Engineer: How does the starting nanobody sit on its target, a DUF676 domain-containing protein from Serendipita indica?

Target: MSKPEIKDYGFKELFPGKEPVVDVVAIHGLDGHRENTWTDGGILWLRHFLPLSLPRARVLTYGYDADTQHETCVSTQNIHRHAQKLAQSLSMNRKDDPRRPIIFIAHDLGGIILKKVYQMNDNSTRC

Starting design: EVQLVESGGGLVQAGGSLGLSCSASGLTISYRAMGWYRQAPGKQREFVARISYRGNTYYADTVKGRFTISRDNAKNTVYLQMNSLKPEDTAVYYCSSRGGFFGTYWGQGTLVTVSS

Predicted structure:
Amino acid sequence: MSKPEIKDYGFKELFPGKEPVVDVVAIHGLDGHRENTWTDGGILWLRHFLPLSLPRARVLTYGYDADTQHETCVSTQNIHRHAQKLAQSLSMNRKDDPRRPIIFIAHDLGGIILKKVYQMNDNSTRC
Amino acid sequence: EVQLVESGGGLVQAGGSLGLSCSASGLTISYRAMGWYRQAPGKQREFVARISYRGNTYYADTVKGRFTISRDNAKNTVYLQMNSLKPEDTAVYYCSSRGGFFGTYWGQGTLVTVSS
């Protein structure tokens, strides 16, 4: 049976946390993947190591199309679009506990997208 | 242990072709961006080509139209087909794997010499 087409975008919960008091949200960078960016030596550390140190953290990773097909340019419009989608998806994901603190782990382009989310800061989201 | 091992380097005449391969072990390339860089004597390492895990490709302007990067995830291998070679292409060619949080993996390199 051939593997179905896998959608690697959006949030994936890697660890629900034990009575969670914080969300850890990982945002990959350019050429990244919501799981593989955080994998070293075959071990996805966000899933296998982080919960040992932070058992009360809910651990999420976020995927988006970070393949730009060009060597030199990240479009302002693409950053804006990714930031809007991240903000909307984060709000939806956290709807049951919108005031839980968030720790972001951002890599490369993921950090730029996150900064754009803060710059777009409207009254709908608190980080 | 992650290893990237390049092969296929050698001596070739200008105008000729050469195929490089990069075998990965300790790392499954299926969700990795893979790339080729090169370093000529006395120069800084420069970008040659990159292929995303989804199969989209980038090339340096100096090689566009002459070089082709490809991947075979089943063989855990990345290729660089080099056509219409010029003496300026003489360099050690390095395979790389990027997109990871903890850094980029590099191979030891394979020498390509293009004679005039």
């Amino acid at each position: 049976m051939s593997k179905p087409e896998i959608k690697d975008y959006g949030f994936k919960e890697l660890f629900p946390g034990k009575e969670p008091v914080v969300d850890v949200v990982a945002i990959h960078g350019l050429d990244g993947h919501r799981e593989n960016t955080w994998t070293d030596g075959g071990i996805l550390w966000l899933r296998h190591f982080l919960p040992l140190s932070l058992p009360r953290a809910r651990v999420l990773t976020y995927g988006y199309d970070a393949d730009t097909q060009h060597e030199t340019c990240v479009s302002t419009q693409n950053i804006h679009r990714h930031a809007q989608k991240l903000a909307q998806s984060l709000s939806m994901n956290r709807k049951d506990d919108p005031r839980r603190p968030i720790i972001f782990i951002a890599h490369d382009l993921g950090g730029i997208i996150l900064k754009k989310v803060y710059q777009m800061n409207d009254n709908s989201t608190r980080c | 242990e992650v290893q990237l091992v390049e092969s296929g380097g050698g001596l070739v005449q200008a105008g000729g072709s050469l195929g490089l391969s990069c075998s990965a072990s300790g790392l499954t390339i299926s969700y990795r961006a893979m790339g080729w860089y090169r370093q000529a004597p006395g120069k800084q390492r420069e970008f040659v080509a990159r292929i995303s895990y989804r199969g989209n490709t980038y090339y340096a302007d100096t090689v566009k139209g002459r070089f082709t990067i490809s991947r075979d995830n089943a063989k855990n291998t990345v290729y660089l087909q080099m056509n219409s070679l010029k003496p300026e292409d003489t360099a050690v060619y390095y395979c790389s794997s990027r997109g990871g949080f903890f850094g980029t993996y590099w191979g030891q390199g394979t020498l390509v010499t293009v004679s005039s």

Analyst: Numbering runs sequentially along each chain, not by an antibody scheme. The binder's CDR1 lies against target H33 and N36, CDR2 reaches target D67 through H70, and CDR3 sets F101 against target T37, W38, W45, I105 and H107. Binder R50 and R98 form salt bridges with target D31. All structures and binding changes here are computed, not measured.

Engineer: Suppose G26S/G99L goes into the binder. What happens to binding?

Analyst: It is predicted to weaken. Position 26 hardly engages the target either way. In CDR3, G99 hydrogen-bonds through its backbone to target T37, whereas leucine only grazes that area, perhaps lacking room. The starting design remains the incumbent, the best so far.

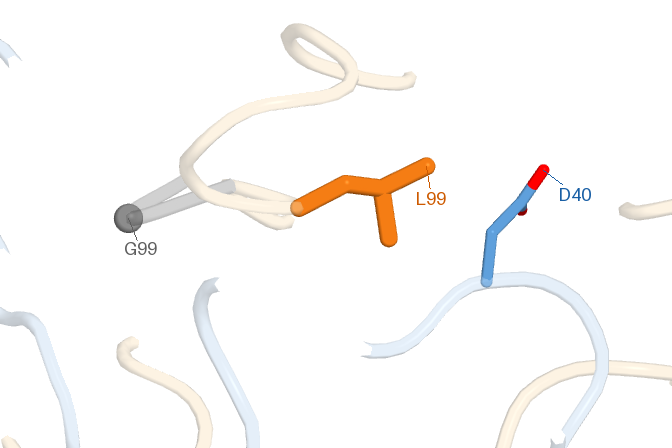
G99L near target D40, with the old binder laid onto the new pose, the old side chain gray, the new orange and target residues blue. Throughout, dashed lines are the polar contacts of just the one model drawn; some don't hold up in repeat predictions, and the text doesn't count them.

Engineer: Would the Y31K/R32F mutant lose grip?

Analyst: No, its predicted grip tightens, making it the incumbent. In CDR1, K31 gives up tyrosine's contact with target H33 but makes a backbone hydrogen bond to target N36, while F32 loses arginine's bond to N36. Binder F102 gains contact with target W38 and T39, so the benefit may be partly indirect.

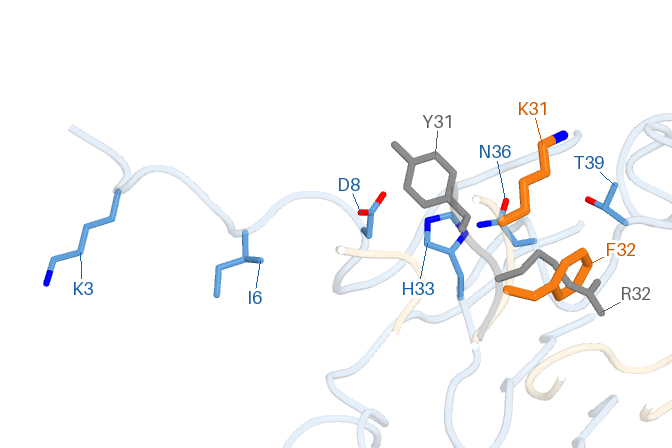
Y31K/R32F with target H33, N36 and T39.

Engineer: Does Y53S/F102G strengthen, weaken or preserve binding?

Analyst: It weakens it greatly, by this estimate, and no reliable pose emerges. In the incumbent, Y53 rests against target H33, and F102 covers target W38, T39, D40 and W45. Removing both rings plausibly sacrifices too much buried surface.

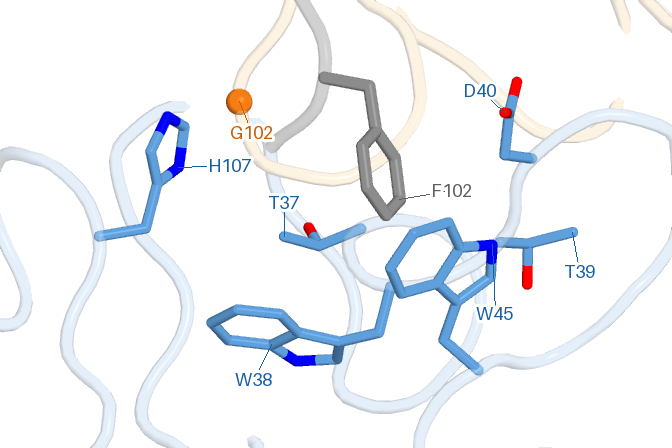
F102G laid onto the earlier design's pose, with target W38, T39, D40 and W45.

Engineer: Is A33Q/Y53R going to bind worse?

Analyst: Yes, far worse in the prediction, with no dependable placement. Binder A33 sits against target D31, where glutamine may be too large, and arginine replaces the ring beside target H33. Either could be responsible.

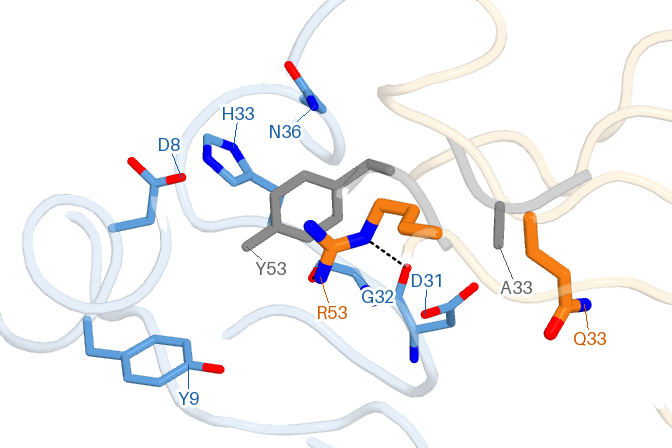
A33Q/Y53R with target D31, G32 and H33.

Engineer: How does G99L/F101Y alter the interaction?

Analyst: The modelled interaction is diminished. Y101 retains phenylalanine's backbone bond to target T37 and its contacts with target W38 and H107. L99 again loses glycine's bond to T37, making it the likelier culprit, though the added hydroxyl isn't cleared.

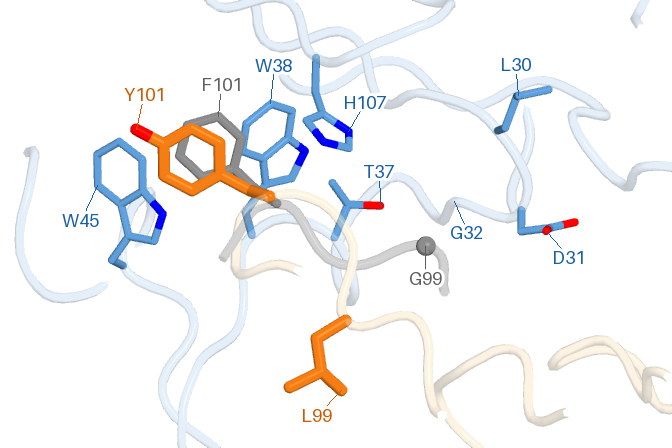
G99L/F101Y with target T37, W38 and H107.

Engineer: Can R50L/Y53Q out-bind the incumbent?

Analyst: No, it is predicted to fall far short, and its pose is uncertain. Leucine cannot reproduce R50's salt bridge to target D31 or its hydrogen bond to the backbone of target T68. Glutamine also removes the ring against target H33.

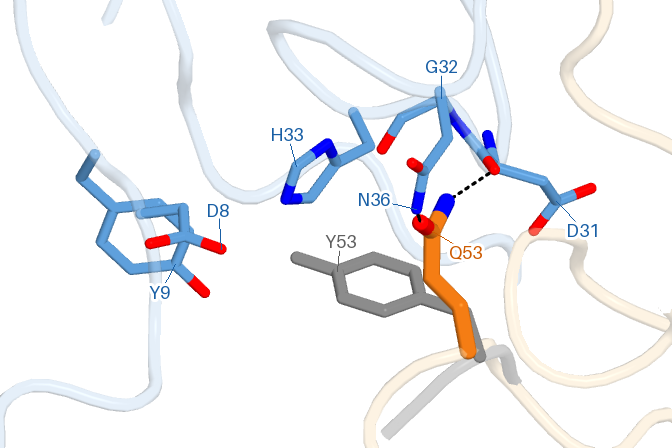
Y53Q with target D31, H33 and N36.

Engineer: Suppose the binder carries A33K/Y53G. What then?

Analyst: Binding would likely weaken sharply, and no convincing pose is found. Lysine might seem to suit the acidic target D31, but binder R50 and R98 already pair with it, and alanine's spot may be cramped. Glycine, meanwhile, leaves no side chain for target H33.

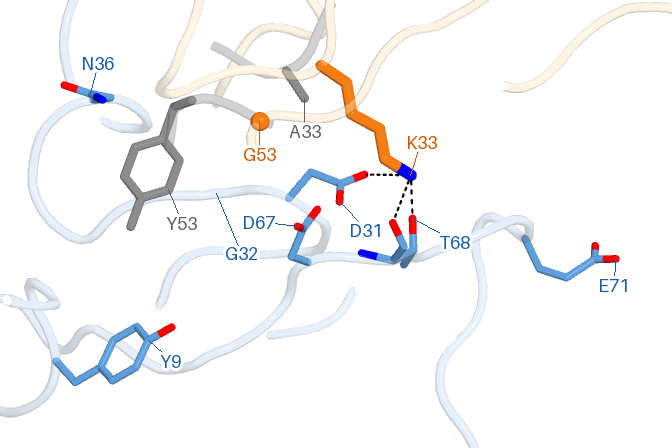
A33K/Y53G with target D31, G32 and N36.

Engineer: Would S52L/Y58M loosen the grip?

Analyst: No, the computed grip tightens, and both mutations join the incumbent. These CDR2 positions had hydrogen-bonded to target D67. Now L52 nestles against target D31 and D67, and M58 lies along target T68 and Q69. Close nonpolar contact seems to outweigh exposed hydrogen bonds, for which water competes.

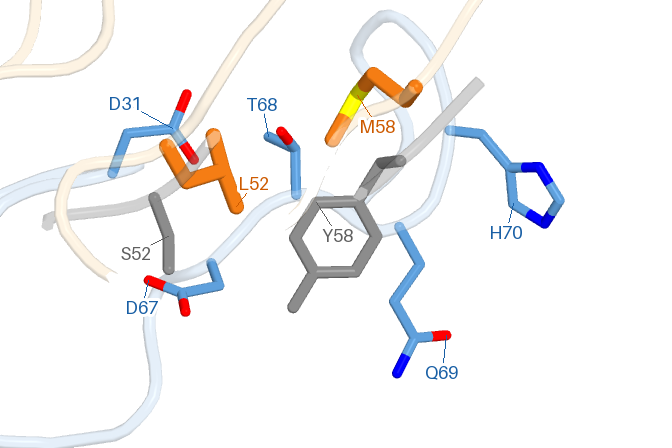
S52L/Y58M with target D31, D67, T68 and Q69.

Engineer: What is your estimate for A33F/Y53F?

Analyst: It is predicted to weaken binding greatly, leaving no trustworthy pose. F53 keeps a ring for target H33 and lacks only the hydroxyl, so I suspect the bulk of F33 beside target D31. The pair cannot settle that.

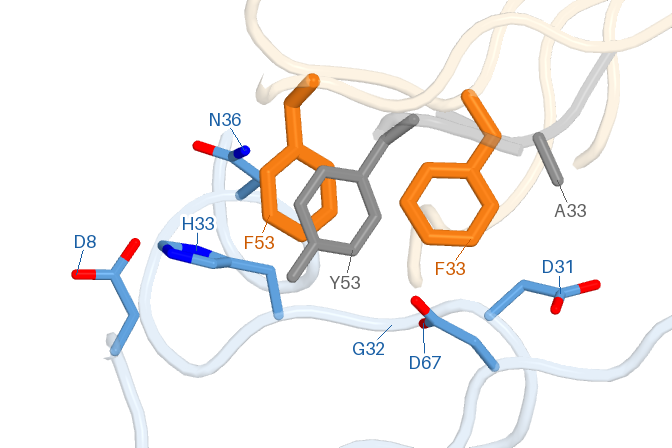
A33F/Y53F with target D31, G32 and H33.

Engineer: Will R54H/G100S bind worse?

Analyst: No, better, as modelled, and it becomes the incumbent. Binder R54 had a hydrogen bond to target Y9 and a salt bridge to target D67. Histidine instead hydrogen-bonds to D67 and lies against it, perhaps a snugger fit. S100 keeps glycine's backbone bond to target H107. Neither mutation can be credited alone.

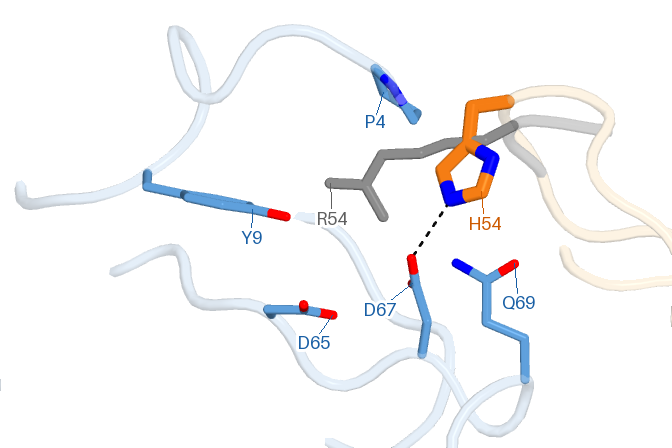
R54H with target Y9, D67 and Q69.

Engineer: What does L52G/N56G do to the interaction?

Analyst: The predicted interaction is greatly diminished. L52 had touched target D31, D67 and Q69, and N56 had hydrogen-bonded to Q69. G52 makes no lasting contact and G56 only brushes the target. Two glycines may also make CDR2 floppier.

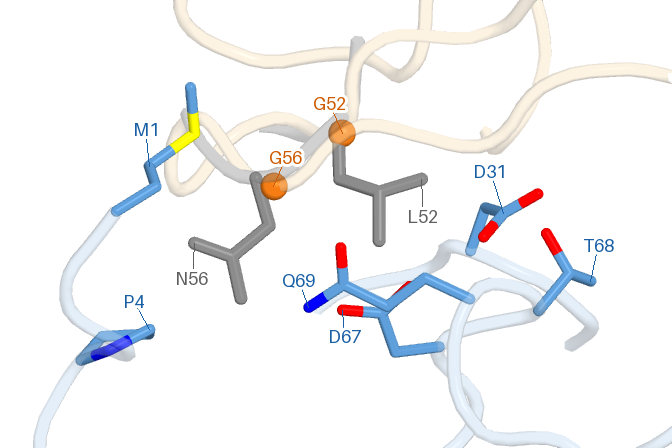
L52G/N56G with target D31, D67 and Q69.

Engineer: Can M58T/G99Q beat the incumbent?

Analyst: No, it falls far short in the prediction. The shorter T58 touches target H70 instead of T68 and Q69. Q99 meets target L30 and D31 but, like leucine, loses the backbone bond to target T37, suggesting that side chains here displace the loop.

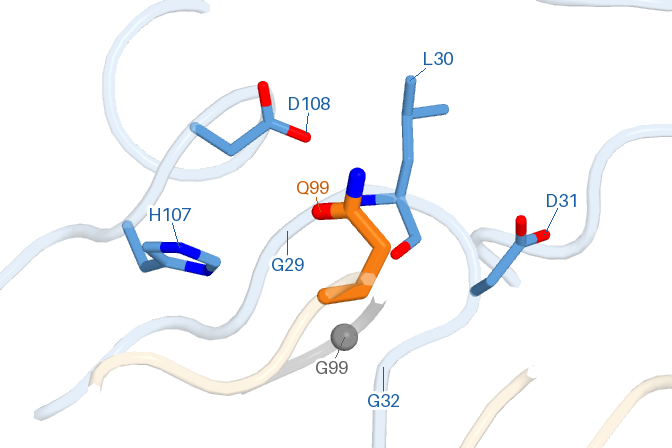
G99Q with target L30, D31 and H107.

Engineer: Suppose L52S/M58Y is introduced. What happens?

Analyst: Binding would probably weaken. Restoring these starting residues recovers their hydrogen bonds to target D67, and binder Y37 gains one to target E71. But leucine's contacts go, and binder F101 loses touch with target I105. Extra hydrogen bonds apparently don't compensate.

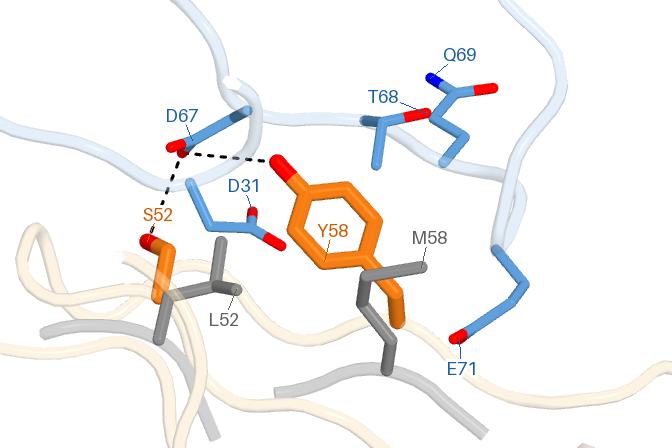
L52S/M58Y with target D31, D67, Q69 and E71.

Engineer: Would Y53R/R98S lose grip?

Analyst: Yes, its predicted grip loosens greatly. R53 still touches target H33 and adds a salt bridge to target D8. However, S98 offers only a hydrogen bond to target D31, where arginine had a salt bridge and also bonded to target T68. Binder H54 loses target D67 too. The new charge pair seems a poor substitute.

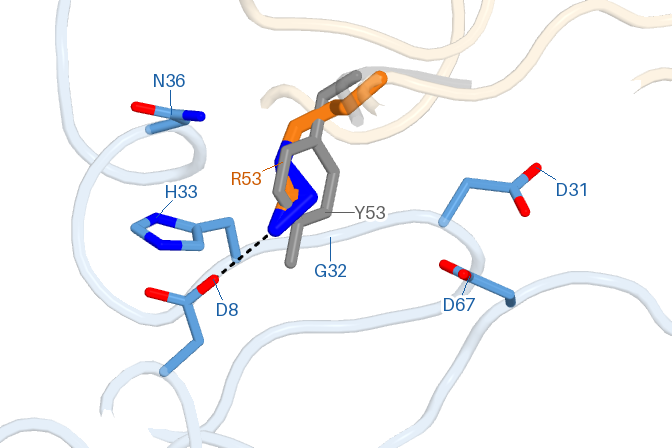
Y53R with target D8, D31 and H33.

Engineer: Does S100K/F102M strengthen, weaken or preserve binding?

Analyst: It weakens it, by this estimate. K100 keeps the backbone bond to target H107 and gains a salt bridge to target D40. But M102 abandons phenylalanine's patch from target W38 to W45, which probably needs a broad, flat ring.

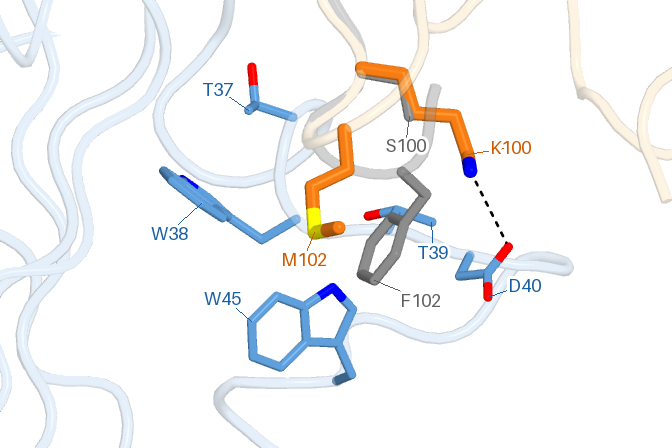
S100K/F102M with target W38, T39, D40 and W45.

Engineer: Is G55S/S100I going to bind worse?

Analyst: Yes, far worse, as computed. Binder position 55 has no persistent target contact either way. I100 loses the backbone bond to target H107 that glycine, serine and lysine all make, perhaps because its branching near the backbone strains the loop. S55 could also disturb CDR2's shape.

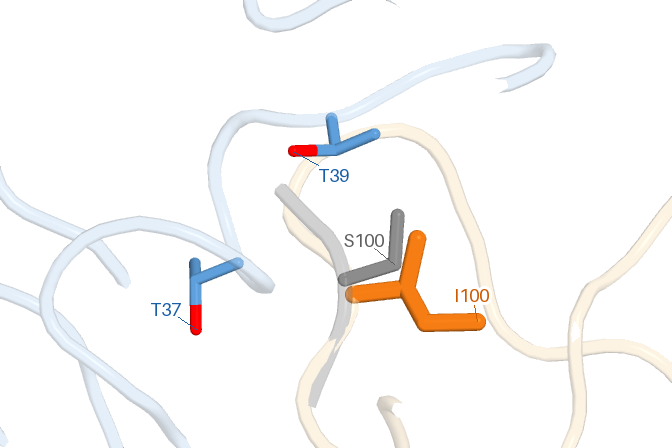
S100I with target T37 and T39.

Engineer: How does F32M/F101M change the interaction?

Analyst: It is greatly diminished in the model. M32 loses phenylalanine's contact with target N36. M101 keeps the backbone bond to target T37 and still meets target W38 and H107, but no longer rests against T37 or target I105. A flexible chain seems to fill this site less well than a ring.

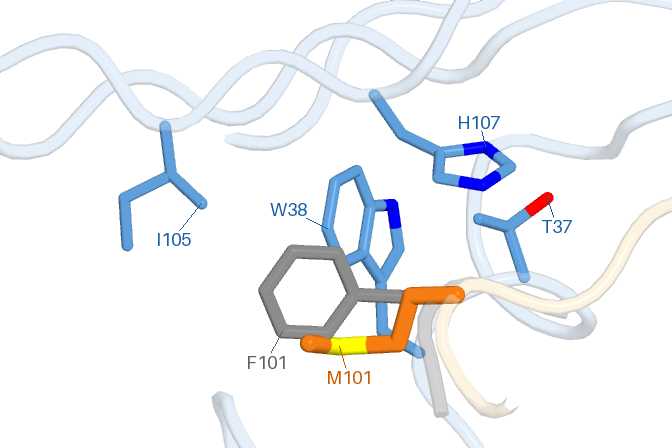
F101M with target T37, W38, I105 and H107.

Engineer: Can Y53N/F101S out-bind the incumbent?

Analyst: No, it is expected to fall far short, and cannot be placed with confidence. Small polar side chains replace the ring against target H33 and the one among target T37, W38, I105 and H107, presumably leaving both sites underfilled.

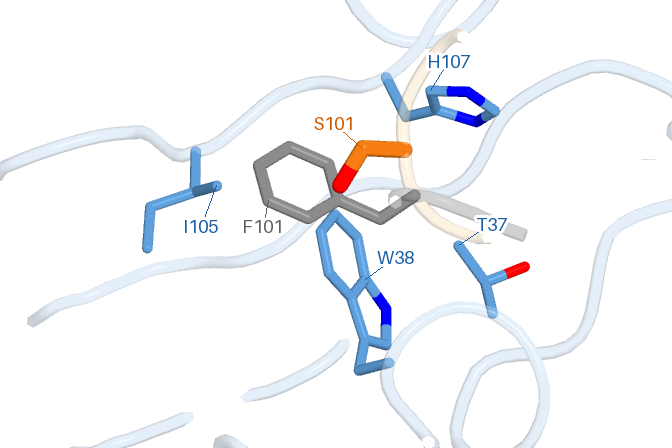
F101S laid onto the earlier design's pose, with target T37, W38, I105 and H107.

Engineer: Which design comes out best overall?

Analyst: The incumbent carrying Y31K/R32F/S52L/R54H/Y58M/G100S. It is predicted to bind far better than the start, with a confidently modelled interface.

Final design: EVQLVESGGGLVQAGGSLGLSCSASGLTISKFAMGWYRQAPGKQREFVARILYHGNTMYADTVKGRFTISRDNAKNTVYLQMNSLKPEDTAVYYCSSRGSFFGTYWGQGTLVTVSS

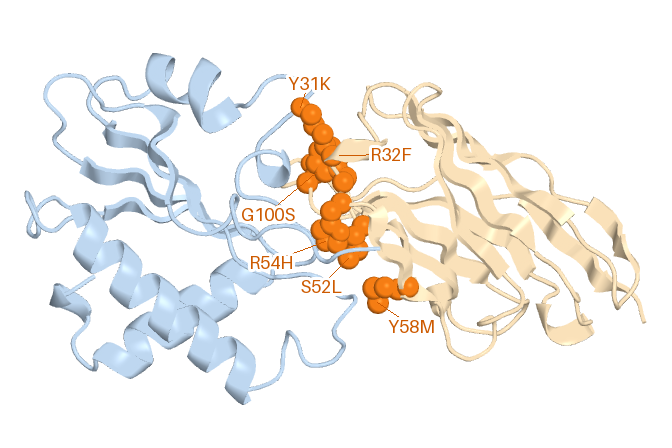
The final complex, with the target pale blue, the binder pale orange and side chains that differ from the start as orange spheres.

Engineer: What does this target want from a binder?

Analyst: The predictions favor arginines at binder positions 50 and 98 for target D31, and phenylalanines at 101 and 102 for the surface around target W38, W45 and H107. They favor glycine at 99 and a small residue at 100, preserving backbone bonds to target T37 and H107. Along target D67 to Q69, they favor nonpolar L52 and M58 with hydrogen-bonding H54 and N56. Binder K31 and F32 suit target N36, and Y53 suits target H33.

Mutations always came in pairs, so individual roles remain inferences, even for Y53, whose every replacement accompanied a large predicted loss. With that caution, the predictions argue against bulk at binder positions 33 and 99, branching at 100, stripping CDR2 side chains, and giving up established rings or charge pairs for a new salt bridge elsewhere.